Engineer: The target is a HigA family addiction module antitoxin from Sphingomonadaceae: MLVTEFLEPERLTIEQLAGDIGVPPERVASVVEGAVPMDGELDLRLSRYFRLSEGFFLRLQNQYDLLEAKRALNGALDRIVPRAA

The starting binder is an antibody Fv, numbered sequentially along each chain: VH: EVQLVESGGGLVQPGGSLRLSCATSGYTFTNSIIHWMRQAPGKGLEWVAGIFPARGIISHNQRFMDRFTISVDKSTSTAYMQMNSLRAEDTAVYYCARYRFELIGGKLTLSGVWGQGTLVTVSS VL: DIQMTQSPSSLSASVGDRVTITCRASQDISNYLNWYQQKPGKAPKLLIYYTKKLQSGVPSRFSGSGSGTDYTLTISSLQPEDFATYYCQQANVYPYTFGQGTKVEIK

The two are predicted to dock like this:
């Protein structure tokens, strides 16, 4: 996501992005690789840099995490009866 | 082969100045960060500053900002550190190092290669 | 700045021993922790980045672990060429900071 939607179209390297937002490149690299989840500080720096709303990258991560959880659950949610309102 | 060679070290009196050079080869100079570190004799390591040559973006240890300035010359693939108002405590071996994240076999990896260092001695 | 404290300051061990070096950060560094090896008269060499990822060409007897503020470098079977001083370094925030070093001596 960050690579294909933000780094590649803008022709930004990890080092250049990290320098532009004032963090060590390790912070950006780890999120790009998926080894570390997005955090609030990095979201704020990235959303400011790309002129996006605060929380944009955290919301994308949440969407991805939900989709992956649904896939892993493989229909198990269907056995849960919603509580009556 | 990635190589970094520091030069410009030597003996200088307190209050003096030196300019260190870091000649690089074997990689694309503008797409990697060059860091400067130092190590006083028998002591541990300190990070001084880093520069991304393509944009001239500098990250600086504030302990050194007022006396040490780093720069690059892209045409010669060389990084520099100008050291002013030197003190005895600045006596150290100064290293430059190239750091870059690369995609190798679909996996993001870090490459970190150091030069052999140049000795700066500040002594009356 | 984040203070990095290594333990022990030095150790002596025999070839084949399991060696463990610890590194404690003054605050959470979220696994942004590198390990370096430095032999006398030589520049430091990056061994491990991001707590446990081995640099290319580093033998598998080296491993790293930890989280939060506490990190460990382990050499599973010490070899004669592992005589060196080892440093940890945090890469969570600028300025990068290093531990004071651990000297490993081969008996």
């Amino acid at each position: 996501m960050l690579v294909t939607e933000f780094l590649e179209p803008e022709r930004l390297t990890i080092e250049q992005l990290a320098g532009d937002i004032g963090v060590p490149p390790e912070r950006v690299a780890s999120v790009v690789e998926g080894a570390v989840p997005m955090d609030g500080e990095l979201d704020l720096r990235l959303s400011r840099y790309f002129r996006l709303s605060e929380g944009f990258f955290l919301r994308l991560q949440n969407q991805y995490d939900l989709l992956e959880a649904k896939r892993a659950l493989n229909g198990a949610l269907d056995r849960i009866v919603p509580r009556a309102a | 082969e990635v190589q970094l060679v520091e030069s410009g070290g030597g003996l200088v009196q307190p209050g003096g100045s030196l300019r260190l050079s870091c000649a690089t080869s074997g990689y694309t100079f503008t797409n990697s960060i060059i860091h400067w570190m130092r190590q006083a004799p028998g002591k541990g390591l300190e990070w001084v500053a880093g520069i991304f040559p393509a944009r001239g973006i500098i990250s600086h240890n504030q302990r050194f900002m007022d006396r040490f300035t780093i720069s690059v010359d892209k045409s010669t693939s060389t990084a520099y550190m100008q050291m002013n108002s030197l003190r005895a405590e600045d006596t150290a071996v100064y290293y430059c190092a190239r750091y870059r994240f690369e995609l190798i076999g679909g996996k993001l990896t870090l490459s970190g290669v150091w030069g052999q260092g140049t000795l700066v001695t500040v002594s009356s | 700045d984040i203070q990095m404290t290594q333990s022990p300051s030095s150790l002596s061990a025999s070839v084949g021993d399991r060696v463990t070096i610890t590194c404690r950060a003054s605050q959470d560094i979220s696994n942004y922790l590198n390990w370096y090896q430095q032999k006398p008269g030589k520049a430091p060499k990056l061994l491990i980045y991001y707590t446990k990822k081995l640099q290319s060409g580093v033998p598998s007897r080296f491993s790293g672990s930890g989280s939060g503020t506490d990190y460990t470098l382990t050499i599973s079977s010490l070899q004669p060429e592992d005589f060196a001083t080892y440093y940890c370094q945090q890469a969570n925030v600028y300025p990068y900071t290093f531990g004071q070093g651990t000297k490993v001596e081969i008996k």

How does it sit on the target?

Analyst: It has no reliably predicted placement. All structures and binding outcomes here are computed rather than measured.

Engineer: What is your verdict on heavy N31R + light Y94L: help, hindrance or neither?

Analyst: A predicted hindrance. These CDR-H1 and CDR-L3 substitutions leave the placement uncertain, so no contact explains the decline.

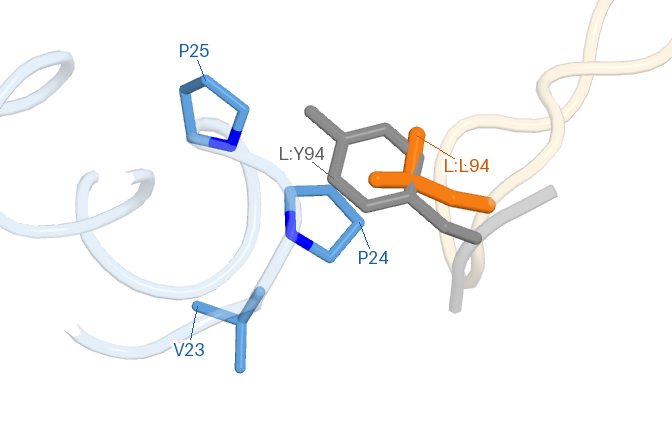
Light Y94L is shown with target V23, P24 and P25, with the old side chain gray, the new one orange and target residues blue. In every panel, a dashed line is a polar contact in that particular model; the discussion ignores those that don't recur across predictions.

Engineer: Would heavy R55L + light K53N make a stronger or weaker binder?

Analyst: Weaker, by prediction. CDR-H2 and CDR-L2 each lose a positive charge, but without a dependable pose I cannot name their partners.

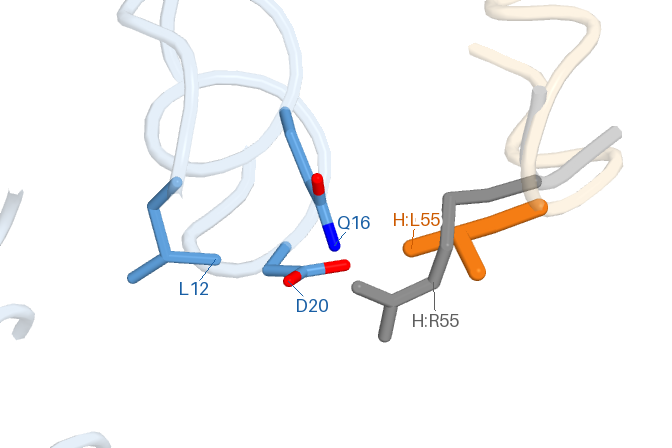
Heavy R55L is shown with target L12, Q16 and D20.

Engineer: True or false: light Y32R + light Y94D binds less well than the running best.

Analyst: True, as modelled. Charges replace aromatic rings in CDR-L1 and CDR-L3, and the docking stays unresolved.

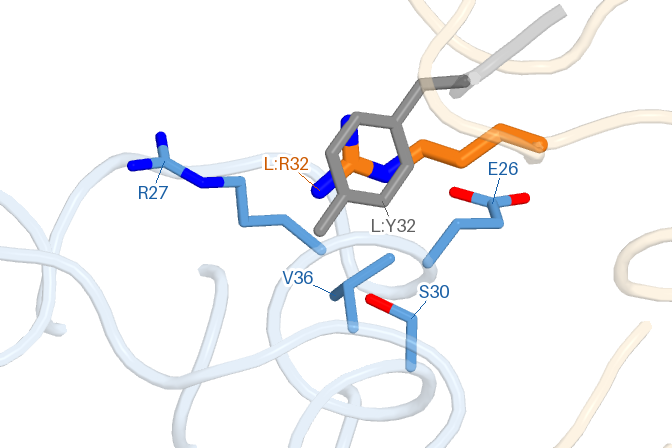
Light Y32R is shown with target E26, R27, S30 and V36.

Engineer: Does heavy F101N + light Y94V help or hinder?

Analyst: It is predicted to hinder. Both CDR3 loops give up a ring, again with no trustworthy contacts to interpret.

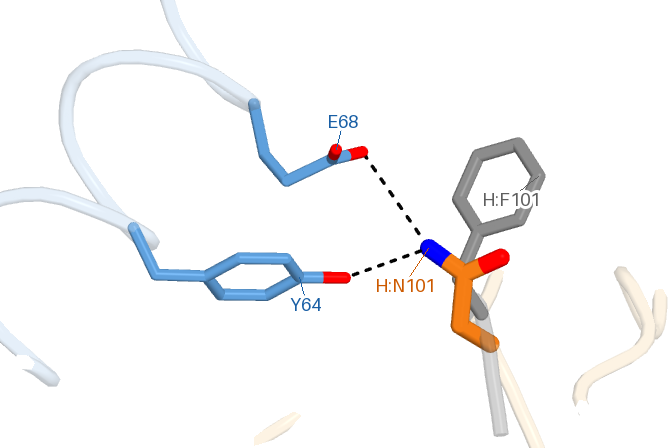
Heavy F101N is shown with target Y64 and E68, the old binder laid onto the new pose.

Engineer: Is heavy F101L + heavy K107L stronger or weaker?

Analyst: Weaker, in the prediction. Two new leucines in CDR-H3 do not settle the placement, and the starting design remains the running best.

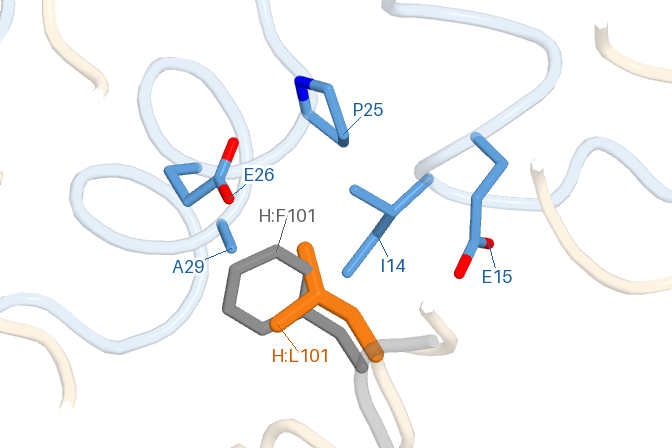
Heavy F101L is shown with target I14, E15, P25, E26 and A29.

Engineer: True or false: heavy I33W + heavy I57S falls short of the running best.

Analyst: False; predicted binding is far better, and both substitutions carry forward. A credible pose now appears. Heavy W33 in CDR-H1 hydrogen-bonds to the backbone of target E15 and lies against E15, G19 and P25, while heavy S57 in CDR-H2 meets target G19.

Tryptophan offers a broad face and a hydrogen-bond donor, which plausibly suit a helix surface left open by glycine. The substitutions arrive together, so neither earns sole credit.

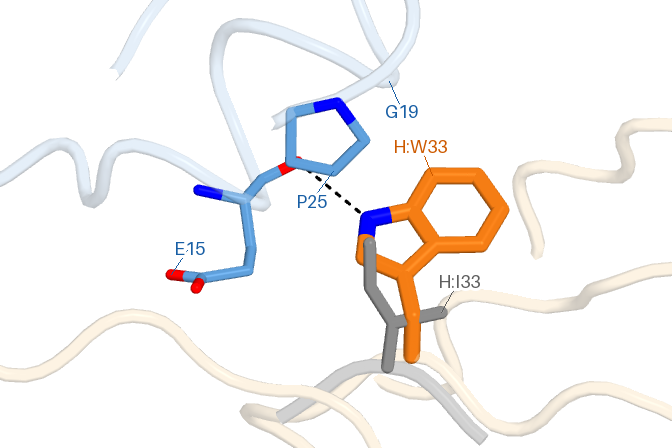
Heavy I33W is shown with target E15, G19 and P25.

Engineer: Your verdict on heavy F101R + light N92Y?

Analyst: A hindrance to predicted binding. Heavy F101 covers target I14, P25, E26 and A29. Arginine keeps the backbone hydrogen bond to target E15 and adds a salt bridge with E26, but leaves I14 and A29, while heavy R100 loses its salt bridge with target E15. Light Y92 rests on target R27, which asparagine only grazes. The new contacts apparently do not repay the lost nonpolar cover and neighboring charge pair.

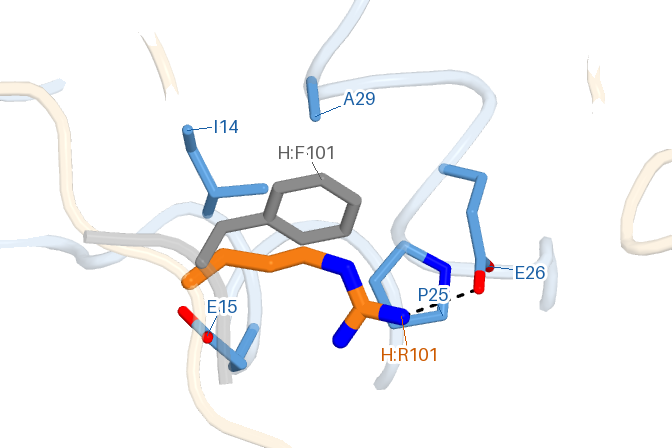
Heavy F101R is shown with target I14, E15, P25, E26 and A29.

Engineer: Would you call heavy N31L + heavy S57A stronger or weaker?

Analyst: Weaker, as computed. Heavy 31 loses its faint contact with target E15, and heavy A57 still meets target G19. The contacts explain little, though a leucine with no steady partner may be a cost.

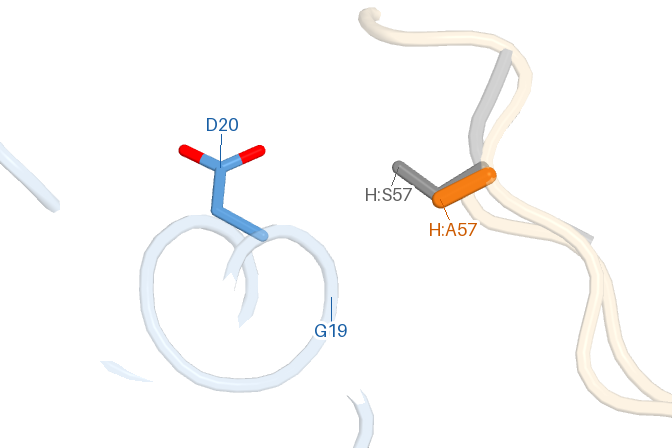
Heavy S57A is shown with target G19 and D20.

Engineer: True or false: heavy L108I + light Y94L weakens binding.

Analyst: True, and the predicted loss is large. In the running best, heavy L108 in CDR-H3 nestles against target I14, A29, V32 and E33, and light Y94 against target V23 and P24. With the substitutions, the whole pose becomes uncertain. Isoleucine's branching near the backbone or the missing tyrosine ring could be responsible.

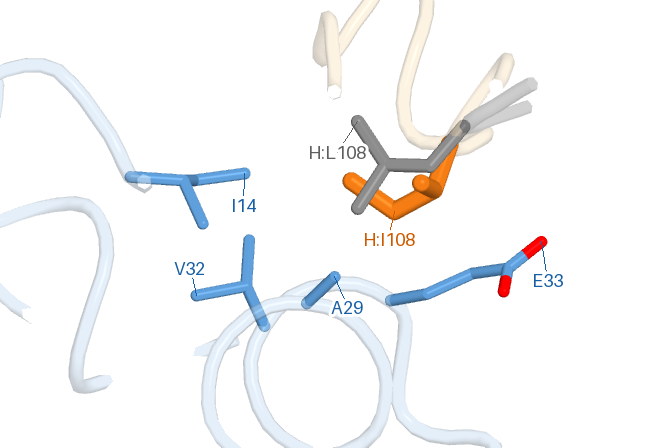
Heavy L108I is shown with target I14, A29, V32 and E33.

Engineer: Is heavy S57V + light N92Q a help, a hindrance or neither?

Analyst: A predicted hindrance. Heavy V57 touches target G19 as serine does, light Q92 gains a backbone hydrogen bond to target R27, and light Y50 reaches target A35. These gains leave the decline unexplained.

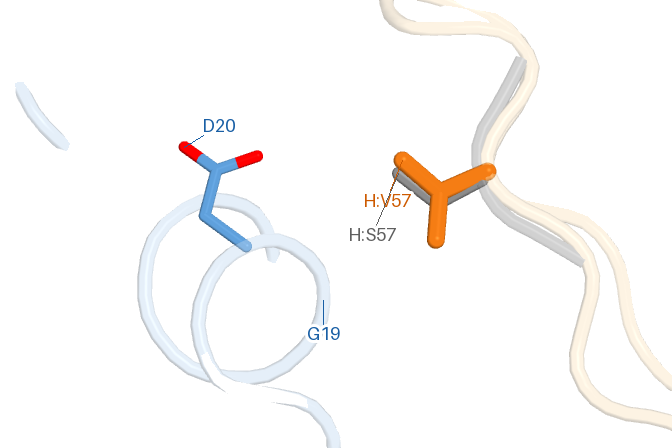
Heavy S57V is shown with target G19 and D20.

Engineer: Stronger or weaker with heavy F52L + light Y32H?

Analyst: Stronger, by prediction, and this becomes the running best. Heavy L52 in CDR-H2 keeps phenylalanine's contacts with target E15 and Q16. Light H32 retains tyrosine's packing against target E26, R27 and S30, adding hydrogen bonds to S30 and the E26 backbone. Light Y50 also picks up target S30 and A35, and light Y94 target G22. The compact histidine ring may place its polar atoms better along this helix, although its contribution is not isolated.

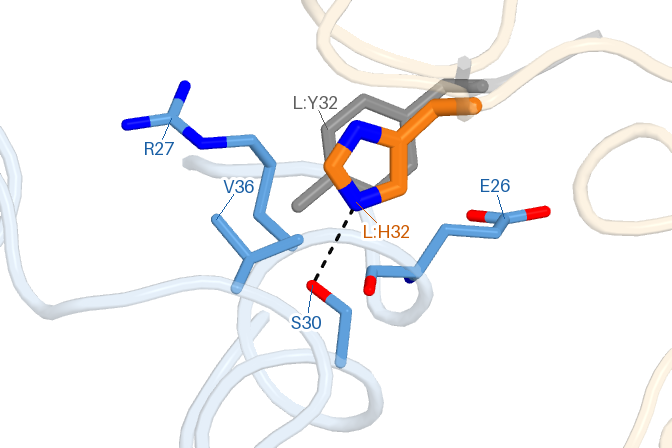
Light Y32H is shown with target E26, R27, S30 and V36.

Engineer: True or false: heavy L108T + light Y50F binds less well than the running best.

Analyst: False; it is predicted to bind better, so both are kept. Heavy T108 gives up leucine's packing against target I14, V32 and E33, keeps A29 and the backbone hydrogen bond to E33, and adds another hydrogen bond to E33. A hydroxyl plausibly suits that acidic partner, especially as heavy L103 now covers target V32.

Light F50 in CDR-L2 touches target S30, A35 and V36 just as tyrosine does, suggesting the ring suffices. The pair improves despite light N92 losing a backbone hydrogen bond to target R27 and light Y94 leaving target G22.

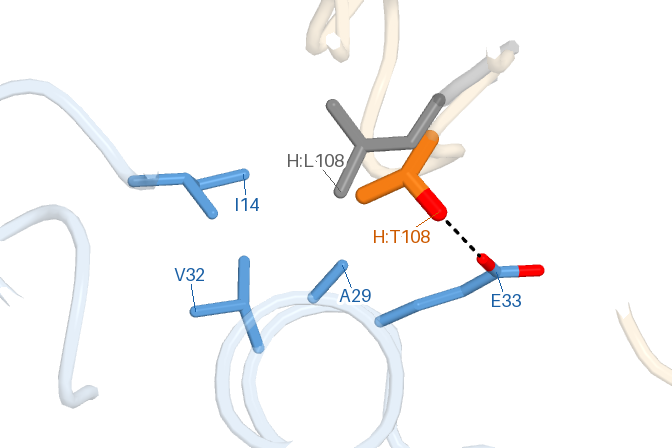
Heavy L108T is shown with target I14, A29, V32 and E33.

Engineer: Does heavy L52Y + light A91I help or hinder?

Analyst: It hinders modelled binding. Heavy 52 still contacts target E15 and Q16, and light 91 in CDR-L3 still contacts target E26. However, light H32 loses its bond to the target E26 backbone while gaining contact with V36. Packing also disappears between light Y96 and target E26, and between heavy R55 and target D20. The added bulk may displace these neighbors.

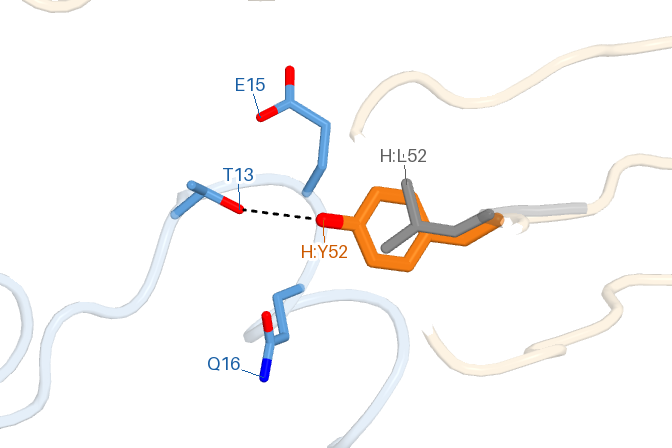
Heavy L52Y is shown with target T13, E15 and Q16.

Engineer: Would light H32Y + light N92D be stronger or weaker?

Analyst: Weaker, as predicted. Light Y32 keeps the packing and the hydrogen bond to target S30, but lacks the one to the E26 backbone. Light D92, like asparagine, only skims target P24 and R27. This supports a role for histidine's extra bond, though the added negative charge could also matter.

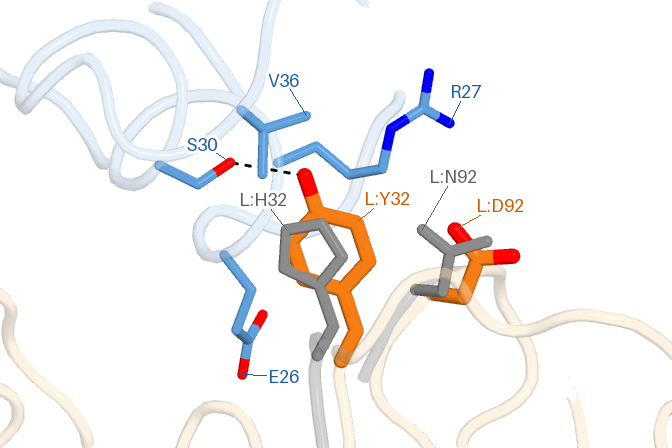
Light H32Y + light N92D is shown with target E26, R27, S30 and V36.

Engineer: True or false: heavy L52N + heavy S57L falls below the running best.

Analyst: True; predicted binding is far worse. Heavy N52 trades packing against target E15 and Q16 for a hydrogen bond to the E15 backbone. Heavy L57 still meets target G19, but heavy W33 no longer does, and light F50 shifts from target A35 and V36 to E26 and A29. Changes in both chains suggest that lost packing or extra bulk tilts the binder.

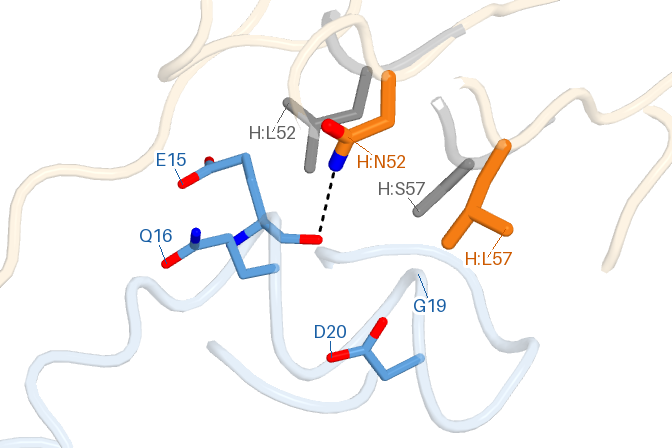
Heavy L52N + heavy S57L is shown with target E15, Q16, G19 and D20.

Engineer: And heavy R55K + heavy S57T: help, hindrance or neither?

Analyst: Neither, really. Predicted binding is comparable, and the running best stays. Heavy K55 loses arginine's packing against target Q16 and D20 but preserves the D20 salt bridge, while heavy T57 still meets target G19. Keeping the charge and a small hydroxyl side chain seems sufficient.

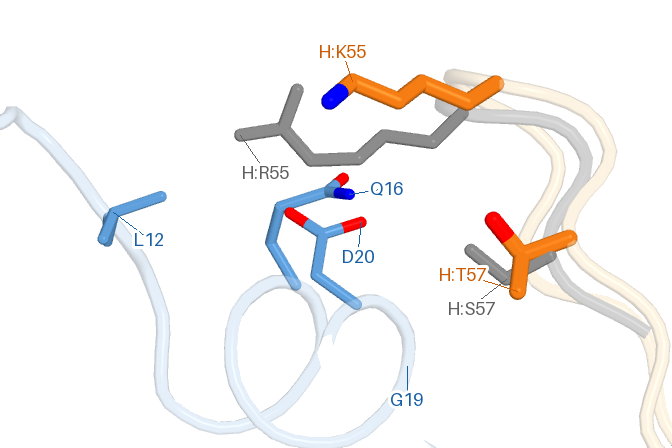
Heavy R55K + heavy S57T is shown with target L12, Q16, G19 and D20.

Engineer: Which design is best overall?

Analyst: The one with heavy I33W + F52L + I57S + L108T and light Y32H + Y50F. It has a confidently modelled interface and far better predicted binding than the start. Its sequence is: VH: EVQLVESGGGLVQPGGSLRLSCATSGYTFTNSWIHWMRQAPGKGLEWVAGILPARGSISHNQRFMDRFTISVDKSTSTAYMQMNSLRAEDTAVYYCARYRFELIGGKTTLSGVWGQGTLVTVSS VL: DIQMTQSPSSLSASVGDRVTITCRASQDISNHLNWYQQKPGKAPKLLIYFTKKLQSGVPSRFSGSGSGTDYTLTISSLQPEDFATYYCQQANVYPYTFGQGTKVEIK

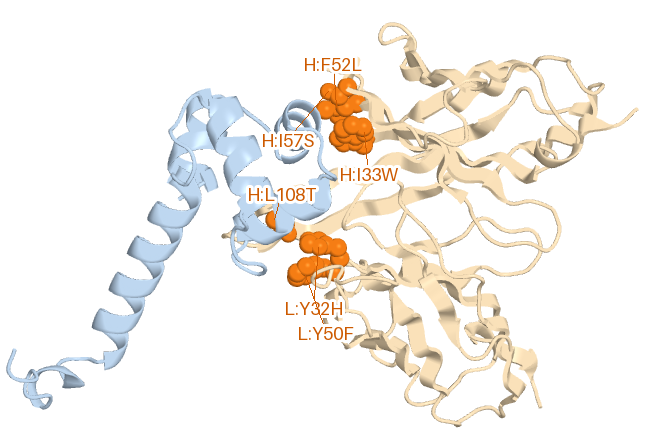
The whole final complex is shown with the target pale blue, the binder pale orange and side chains that differ from the start as orange spheres.

Engineer: What does this target want from a binder?

Analyst: The predictions favor aromatic rings over its small and nonpolar residues: heavy W33 on target G19 and P25, heavy F101 on target I14 and A29, light F50 on target A35 and V36, and light Y94 on target V23 and P24.

They also favor positive charges facing its acids, with heavy R100 at target E15, arginine or lysine at heavy 55 for target D20, and light K53 at target E33. Compact hydrogen-bonding side chains suit light 32, beside target E26 and S30, and heavy 108, beside target E33, while light Y96 adds a bond to target E26. Leucine fares best at heavy 52, and serine or threonine at heavy 57.

The substitutions all come in pairs, so single-position lessons remain inferences. Still, the predictions argue against removing the rings at heavy 101 and light 94, adding bulk at heavy 57 or light 91, and gaining one polar contact at the expense of the interactions around it.